# Nanobody variants against a Bacillaceae glutaredoxin domain-containing protein

The starting design was a 118-residue nanobody with no reliably modelled position on its target, a glutaredoxin domain-containing protein from Bacillaceae. All structures and binding effects here were computed, not measured.

Target sequence: MGEYNVVVYTSDSCIHCTKVLELLREWDISFTEKNISQNADFYKEMKEMGVYGAPVTFIDGQQVLGFQKRKLKKYLGIDEVSSYIRQRALSNQN

Starting nanobody: ELQLVESGGGLVQAGGSLTVSCAASGFTSGAGITHWSRQAPGKERELVATIIYNGITYYADTVKGRFTISRDNAKNTLYLQMNSLKPEDTAMYYCARISFIRGIREYWGQGTQVTVSG

The two are predicted to dock like this:
């Protein structure tokens, strides 16, 4: 089921790329990095999807342009983790 | 697909220590929860320890102070260190992961038996 992979297109000397990757690591998200400065085929892939600037993050068919922490958090299920833990805590009290 | 395999169970004397491990292979997307649960004969499965993406941990009251959950992301391995073991800790111990991308999906191992003798 590799269709659920997270893919990040990055470039060299890119501060927003670094911030995206740091968030994904903090959230323990498995991802594939495709650095367009290191492989021109990655840039071609990105352009074919209509995207001309890094970073762009693809999450199961959704795209997040640039560094957008709230969108990344939403699309990656971070808020759902907190809700699930709270719900289980309430169930265990009963 | 994600597979979880527990190991390290066995027979241990009361007061002793034991570490069980959970090796993960395959992958899941998105944030998740990883936990240890246990089931003794004739009893319901109970949550023992949980670790989430940011390293925060939760423990059942019955094991707090005695058990420690941890993970080694480089090895894709989850651990449960069990100290000061009691006969009532005897159970099948299961590793599990819950993923939240596109709904709730649960992945469970087959379990490893821990038996604590007095």
């Amino acid at each position: 089921m590799g269709e659920y992979n997270v893919v990040v297109y990055t470039s060299d000397s890119c501060i927003h790329c670094t911030k995206v990757l740091e968030l994904l690591r903090e959230w323990d998200i498995s991802f594939t990095e495709k650095n367009i400065s290191q492989n021109a085929d990655f840039y071609k892939e990105m352009k074919e999807m209509g995207v001309y600037g890094a970073p762009v993050t693809f999450i199961d068919g959704q795209q997040v342009l640039g560094f957008q922490k709230r969108k990344l958090k939403k699309y990656l299920g971070i808020d759902e983790v907190s809700s699930y833990i709270r719900q289980r805590a309430l169930s265990n009290q009963n | 697909e994600l597979q979880l395999v527990e190991s390290g169970g066995g027979l241990v004397q009361a007061g002793g220590s034991l570490t069980v491990s959970c090796a993960a292979s395959g992958f899941t997307s998105g944030a998740g929860i990883t936990h240890w649960s246990r089931q003794a004969p004739g009893k319901e499965r109970e949550l023992v320890a949980t670790i989430i993406y940011n390293g925060i941990t939760y423990y059942a009251d019955t094991v707090k102070g005695r058990f420690t959950i941890s993970r080694d992301n480089a090895k894709n391995t989850l651990y449960l260190q069990m100290n000061s073991l009691k006969p009532e800790d005897t159970a099948m111990y299961y590793c599990a992961r819950i993923s939240f991308i596109r709904g709730i999906r649960e992945y469970w191992g087959q379990g490893t038996q821990v038996t604590v003798s007095g």

Numbering runs sequentially along each chain, not by an antibody scheme. Each variant was made from the current lead, the best design up to that point.

## The CDR surface

Binder His35 to Trp is worth a look, because it impaired predicted binding. It put a larger ring at the end of CDR1, but neither version docked convincingly, so contacts could not explain the loss. The start remained the current lead.

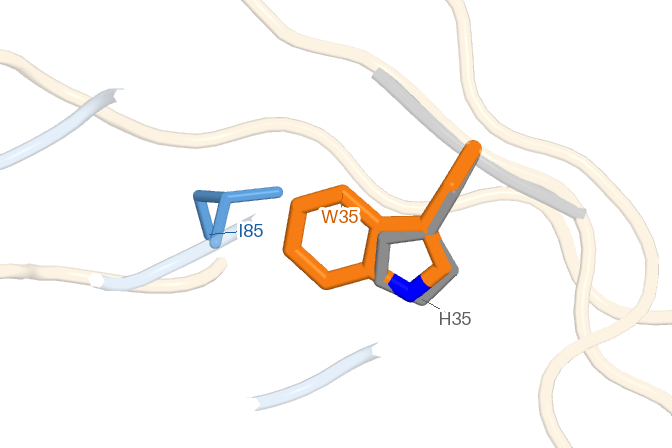
Binder His35 to Trp near target Ile85, with the old binder laid onto the new pose, the old side chain gray, the new one orange and the target blue. Dashes in these pictures mark polar contacts in a single prediction; the text follows the consensus of the predictions, so the two can differ.

The consequence of binder Phe27 to Thr, Ile52 to Tyr and Phe100 to Val was weaker predicted binding. CDR1 and CDR3 each lost an aromatic ring while CDR2 gained one. The placement stayed uncertain, and the set was dropped.

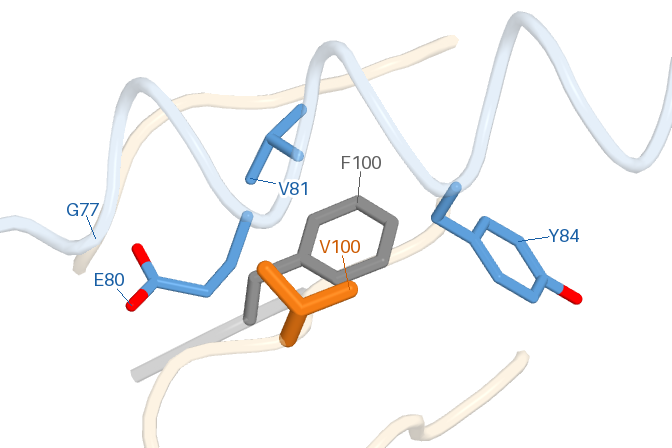
Binder Phe100 to Val, with target Gly77, Glu80, Val81 and Tyr84.

Binder Ala31 to Gly was flagged for a large predicted affinity gain and became the current lead. The nanobody now settled into a defined pose, although Gly31 in CDR1 only grazed target Tyr4, Ile29, Leu76, Gly77, Ile78 and Val81. Losing the methyl group, or gaining glycine's backbone freedom, may have let the loop fit this largely hydrophobic patch.

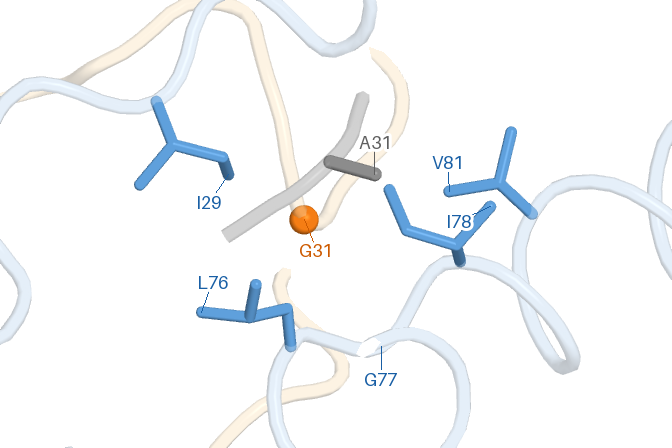
Binder Ala31 to Gly, with target Ile29, Leu76, Ile78 and Val81.

## CDR3 and the target's N-terminal edge

In the binder Arg102 to Asn variant, modelled binding was far weaker than in the current lead. This CDR3 arginine had formed a salt bridge with target Asp60 and a hydrogen bond to the target's Glu3 backbone. Short, neutral asparagine probably could not replace them, and the defined pose disappeared.

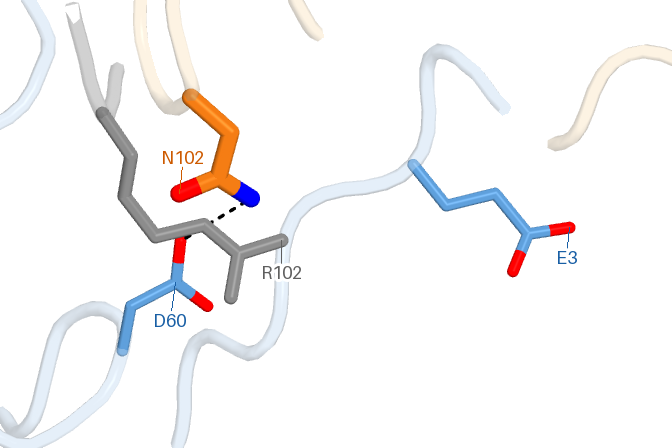
Binder Arg102 to Asn, with target Glu3 and Asp60.

Introduced into the binder, Thr28 to Asp, Ile98 to Ser and Ile101 to Lys severely compromised predicted affinity. Thr28 had rested on target Tyr4 and bonded to target Glu3 through its own backbone. Ile98 had packed against target Tyr84, and Ile101 against target Tyr4 and Leu76. No dependable pose remained, plausibly because polar and charged groups suited these hydrophobic contacts poorly.

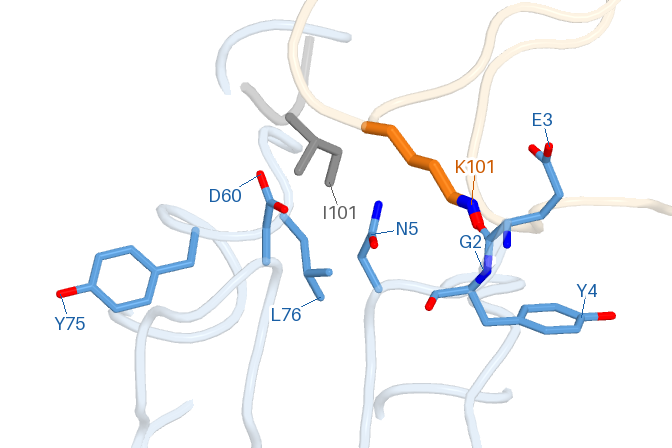
Binder Ile101 to Lys, with target residues including Tyr4, Asp60 and Leu76.

Binder Phe100 to Ile deserves a look, because it sharply impaired predicted binding. The ring had lain against target Gly77, Glu80, Val81 and Tyr84, and without it the docking became uncertain. Isoleucine is also hydrophobic, so the ring's size and flat face probably mattered.

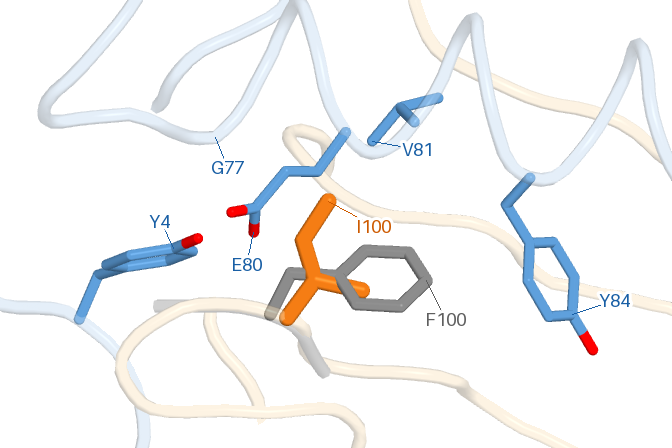
Binder Phe100 to Ile, with target Gly77, Glu80, Val81 and Tyr84.

Binder Thr28 to Asp, Asn54 to His and Ile98 to Leu resulted in much weaker predicted binding, with no settled pose. Asn54 in CDR2 had hydrogen-bonded to the target's Glu26 backbone and, through its own backbone, to target Asp28. The new aspartate may have repelled target Glu3, and leucine may have fitted target Tyr84 poorly, but these effects could not be separated.

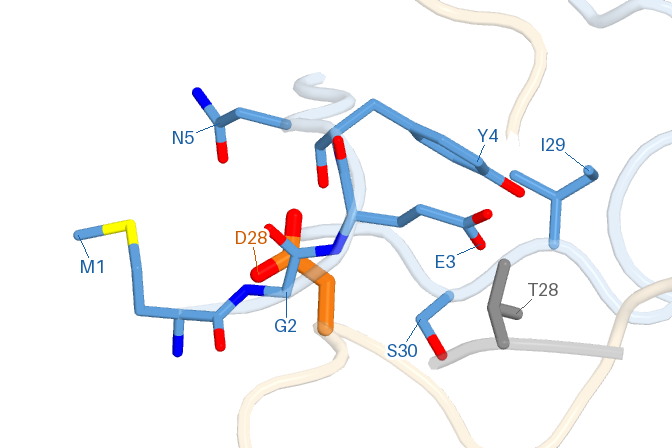
Binder Thr28 to Asp, laid onto the earlier design's pose, with target Glu3, Tyr4 and Ser30.

Binder Gly26 to Thr, Gly30 to Leu and Arg97 to Glu were flagged for a large predicted affinity loss. The glycine backbones had hydrogen-bonded to target Glu3 and Tyr4 respectively, while Arg97 had made a salt bridge with that same glutamate. Either crowding in CDR1 or the charge reversal in CDR3 could explain why the variant no longer docked reliably.

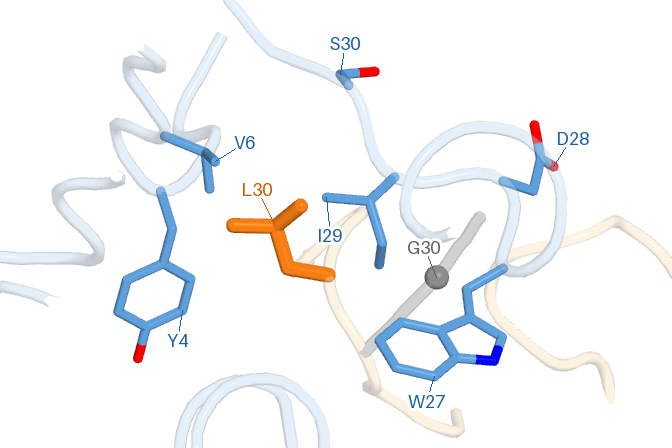
Binder Gly30 to Leu, with target Tyr4, Trp27, Asp28 and Ile29.

## The helical face and its rim

With binder Tyr53 to Phe, Ser99 to Leu and Ile101 to Leu, modelled binding was weaker than in the current lead. Phe53 kept target Trp27 and Ile78 but lost target Asp28 and Val81. Leu99 still touched target Glu3 without serine's hydrogen bond, and Leu101 kept target Tyr4 but not Leu76. The pose shifted, also costing CDR1 hydrogen bonds to target Glu3, so several small losses may have added up.

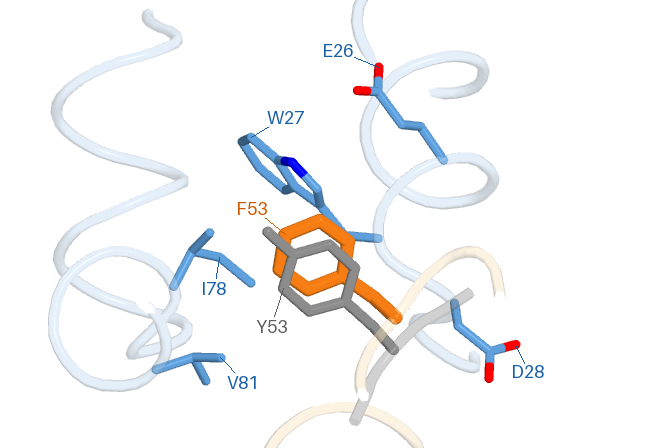
Binder Tyr53 to Phe, with target Trp27, Asp28, Ile78 and Val81.

Introduced together, binder Gly32 to Ile, Ile33 to Leu and Thr50 to Ala greatly improved predicted affinity, and this variant became the current lead. Gly32 had only brushed target Val81, whereas Ile32 packed against target Ile78 and Val81. Leu33 kept target Tyr84 and Ile85 while giving up Val81, and position 50 stayed in marginal contact with target Ile85.

The pose shifted, with CDR1 trading contacts at target Glu3 and Tyr4 for hydrogen bonds to target Asp28 and Ser30. Better coverage of the hydrophobic helix surface is a plausible cause of the gain, though no mutation was tested alone.

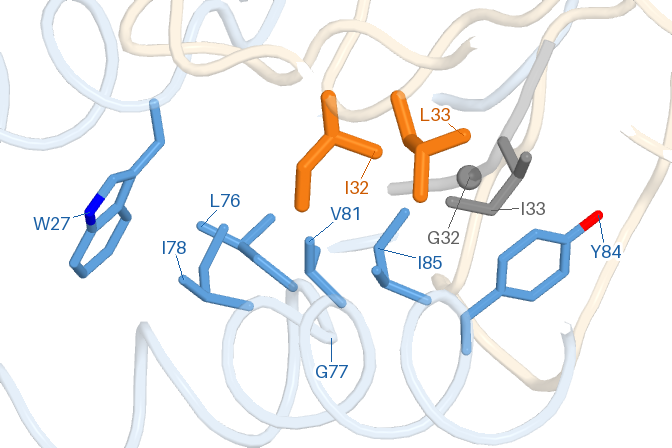
Binder Gly32 to Ile and Ile33 to Leu, with target Ile78, Val81, Tyr84 and Ile85.

The consequence of binder Thr57 to Phe, Phe100 to His and Arg102 to Tyr was far weaker predicted binding. Thr57 had made no consistent contact, but Phe100 had covered target Gly77, Glu80, Val81 and Tyr84, and Arg102 had leaned on target Asp60. A more polar ring and a lost positive charge could both have helped unsettle the pose.

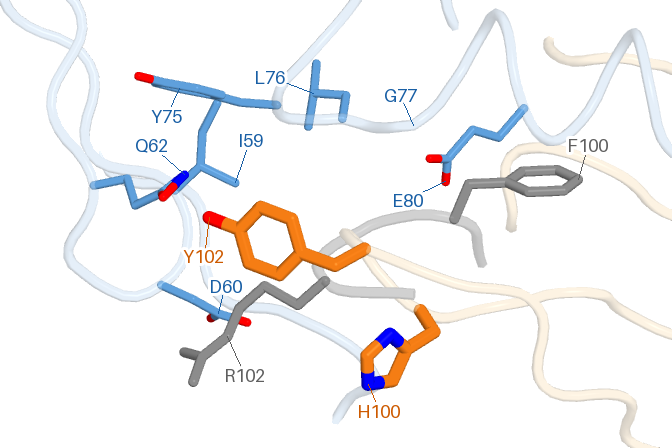
Binder Phe100 to His and Arg102 to Tyr, with target Asp60, Leu76, Gly77 and Glu80.

Binder Ile98 to Val came out as roughly neutral for predicted affinity and was not carried forward. Both side chains packed against target Tyr84, suggesting that this contact could spare one carbon.

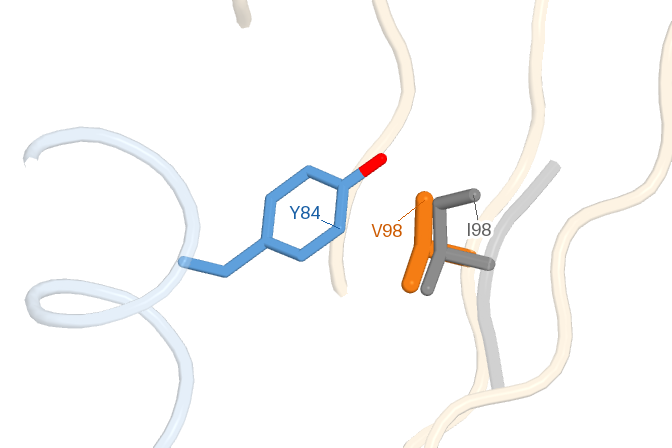
Binder Ile98 to Val, with target Tyr84.

## Around target Glu3 and the C-terminal end

In the binder Arg97 to Tyr variant, modelled binding was far weaker than in the current lead. The salt bridge to target Glu3 vanished, and tyrosine found no lasting partner. Binder Leu2 also lost target Gly2, and CDR1 lost hydrogen bonds to target Asp28 and Ser30, suggesting that the charge pair steadied this whole edge.

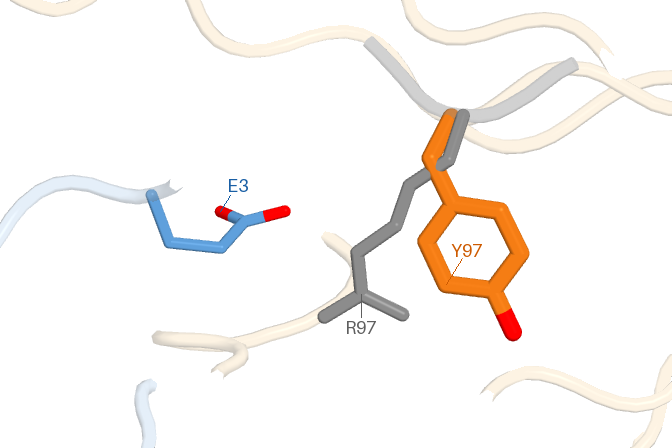
Binder Arg97 to Tyr, with target Glu3.

Placed in the binder, Tyr58 to Phe, Arg102 to Lys and Tyr107 to Asn badly compromised predicted affinity. Phe58 still met target Ile85, but Lys102 left target Asp60 and Asn107 left target Glu3. Binder Ser29 gained packing on target Tyr4, while binder Leu2 and Thr28 lost contacts. Keeping the charge at 102 did not preserve its contact in this combination.

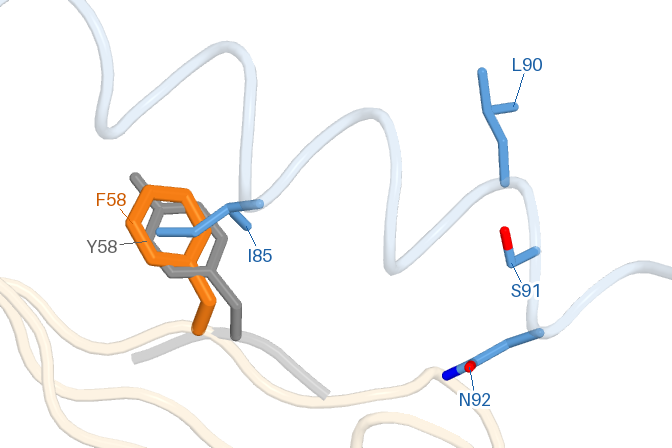
Binder Tyr58 to Phe, with target Ile85, Leu90, Ser91 and Asn92.

Binder Tyr58 to Leu merits a look, because it greatly impaired predicted binding. Leucine kept target Ile85 and added target Leu90, Ser91 and Asn92, while binder Arg102 regained its salt bridge with target Asp60. However, binder Ser29, Gly30 and Gly31 lost packing or backbone hydrogen bonds at target Asp28. Those CDR1 interactions may have been worth more than the new contacts.

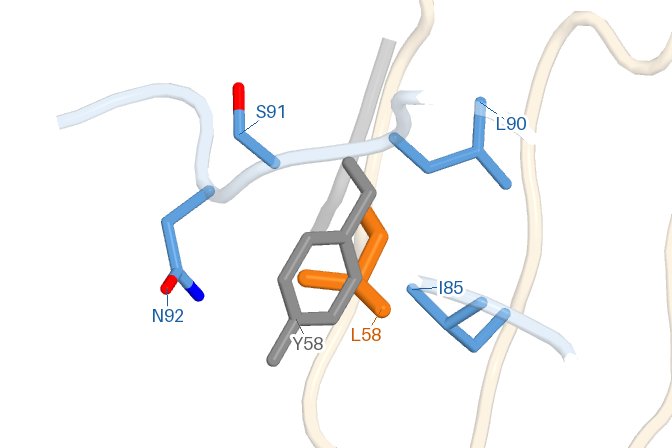
Binder Tyr58 to Leu, with target Ile85, Leu90, Ser91 and Asn92.

Binder Ser99 to His resulted in stronger predicted binding and became the current lead. In the preceding lead, serine had hardly reached target Glu3 and Tyr4. Histidine packed against both and hydrogen-bonded to the Glu3 backbone. Its polar ring apparently outweighed the loss of binder Arg105's bonds to target Glu3 and Asp60, and of binder Ile101's contact with target Ile59.

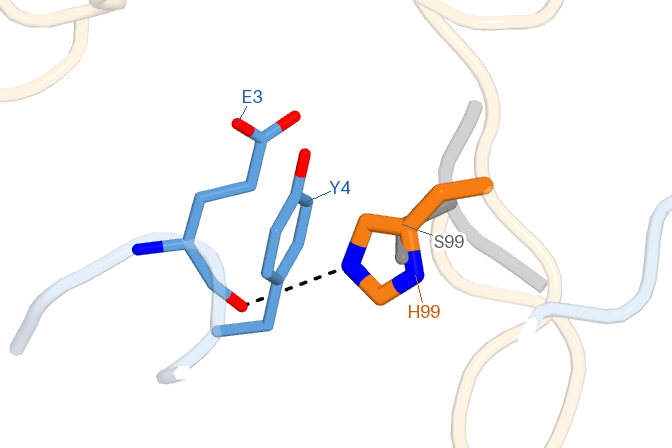
Binder Ser99 to His, with target Glu3 and Tyr4.

## CDR1 and the target's Asp28 loop

Binder Ser29 to Gln, Gly30 to Lys and Gly31 to Arg were flagged for a large predicted affinity loss. All three original residues had hydrogen-bonded to target Asp28. Now Gln29 bonded to target Glu3 and Ser30, Lys30 merely rested on target Asp28, and Arg31 bonded to the backbones of target Trp27 and Ile78. Binder Ile32 lost its packing on target Ile29 and Ile78, so the long side chains probably displaced a closely fitting loop.

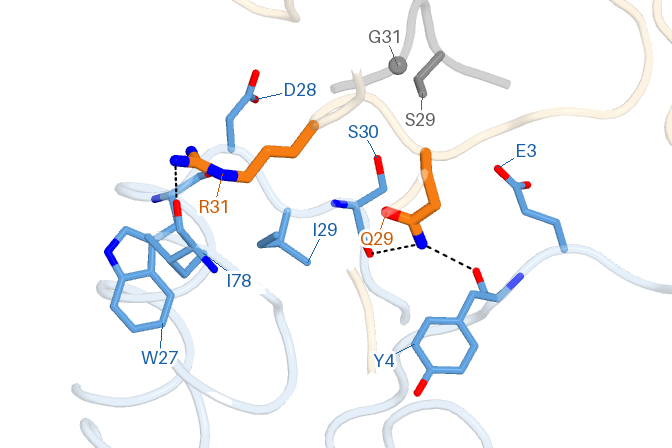
Binder Ser29 to Gln and Gly31 to Arg, with the old binder laid onto the new pose beside target Glu3, Trp27, Asp28 and Ile78.

## The interface as a whole

The best design overall carried Ala31 to Gly, Gly32 to Ile, Ile33 to Leu, Thr50 to Ala and Ser99 to His. Its interface was confidently modelled, and its predicted binding was far better than the start's.

Final nanobody: ELQLVESGGGLVQAGGSLTVSCAASGFTSGGILTHWSRQAPGKERELVAAIIYNGITYYADTVKGRFTISRDNAKNTLYLQMNSLKPEDTAMYYCARIHFIRGIREYWGQGTQVTVSG

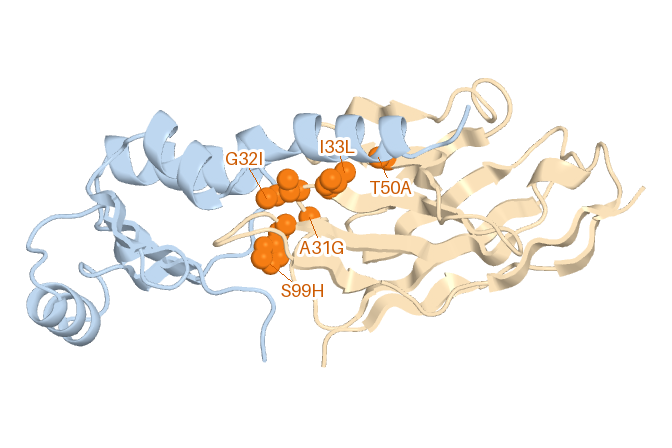
The final complex, with the target pale blue, the binder pale orange and side chains that differ from the start as orange spheres.

The predictions favored hydrophobic cover over target Ile78, Val81, Tyr84 and Ile85. On the binder, that meant aliphatic residues at 32 and 33, isoleucine or valine at 98, phenylalanine at 100, and tyrosines at 53 and 58, with Ile101 extending the cover to target Tyr4 and Leu76. Around target Glu3 and Asp60 they favored binder arginines at 97 and 102 and histidine at 99. Against target Asp28 they favored a compact CDR1, with Gly30 and Gly31 bonding through their backbones.

They argued against removing either arginine, replacing the rings at 58 or 100 with aliphatic side chains and, on evidence from combined mutations only, putting bulky residues at 29 to 31 or polar ones at 98 and 101.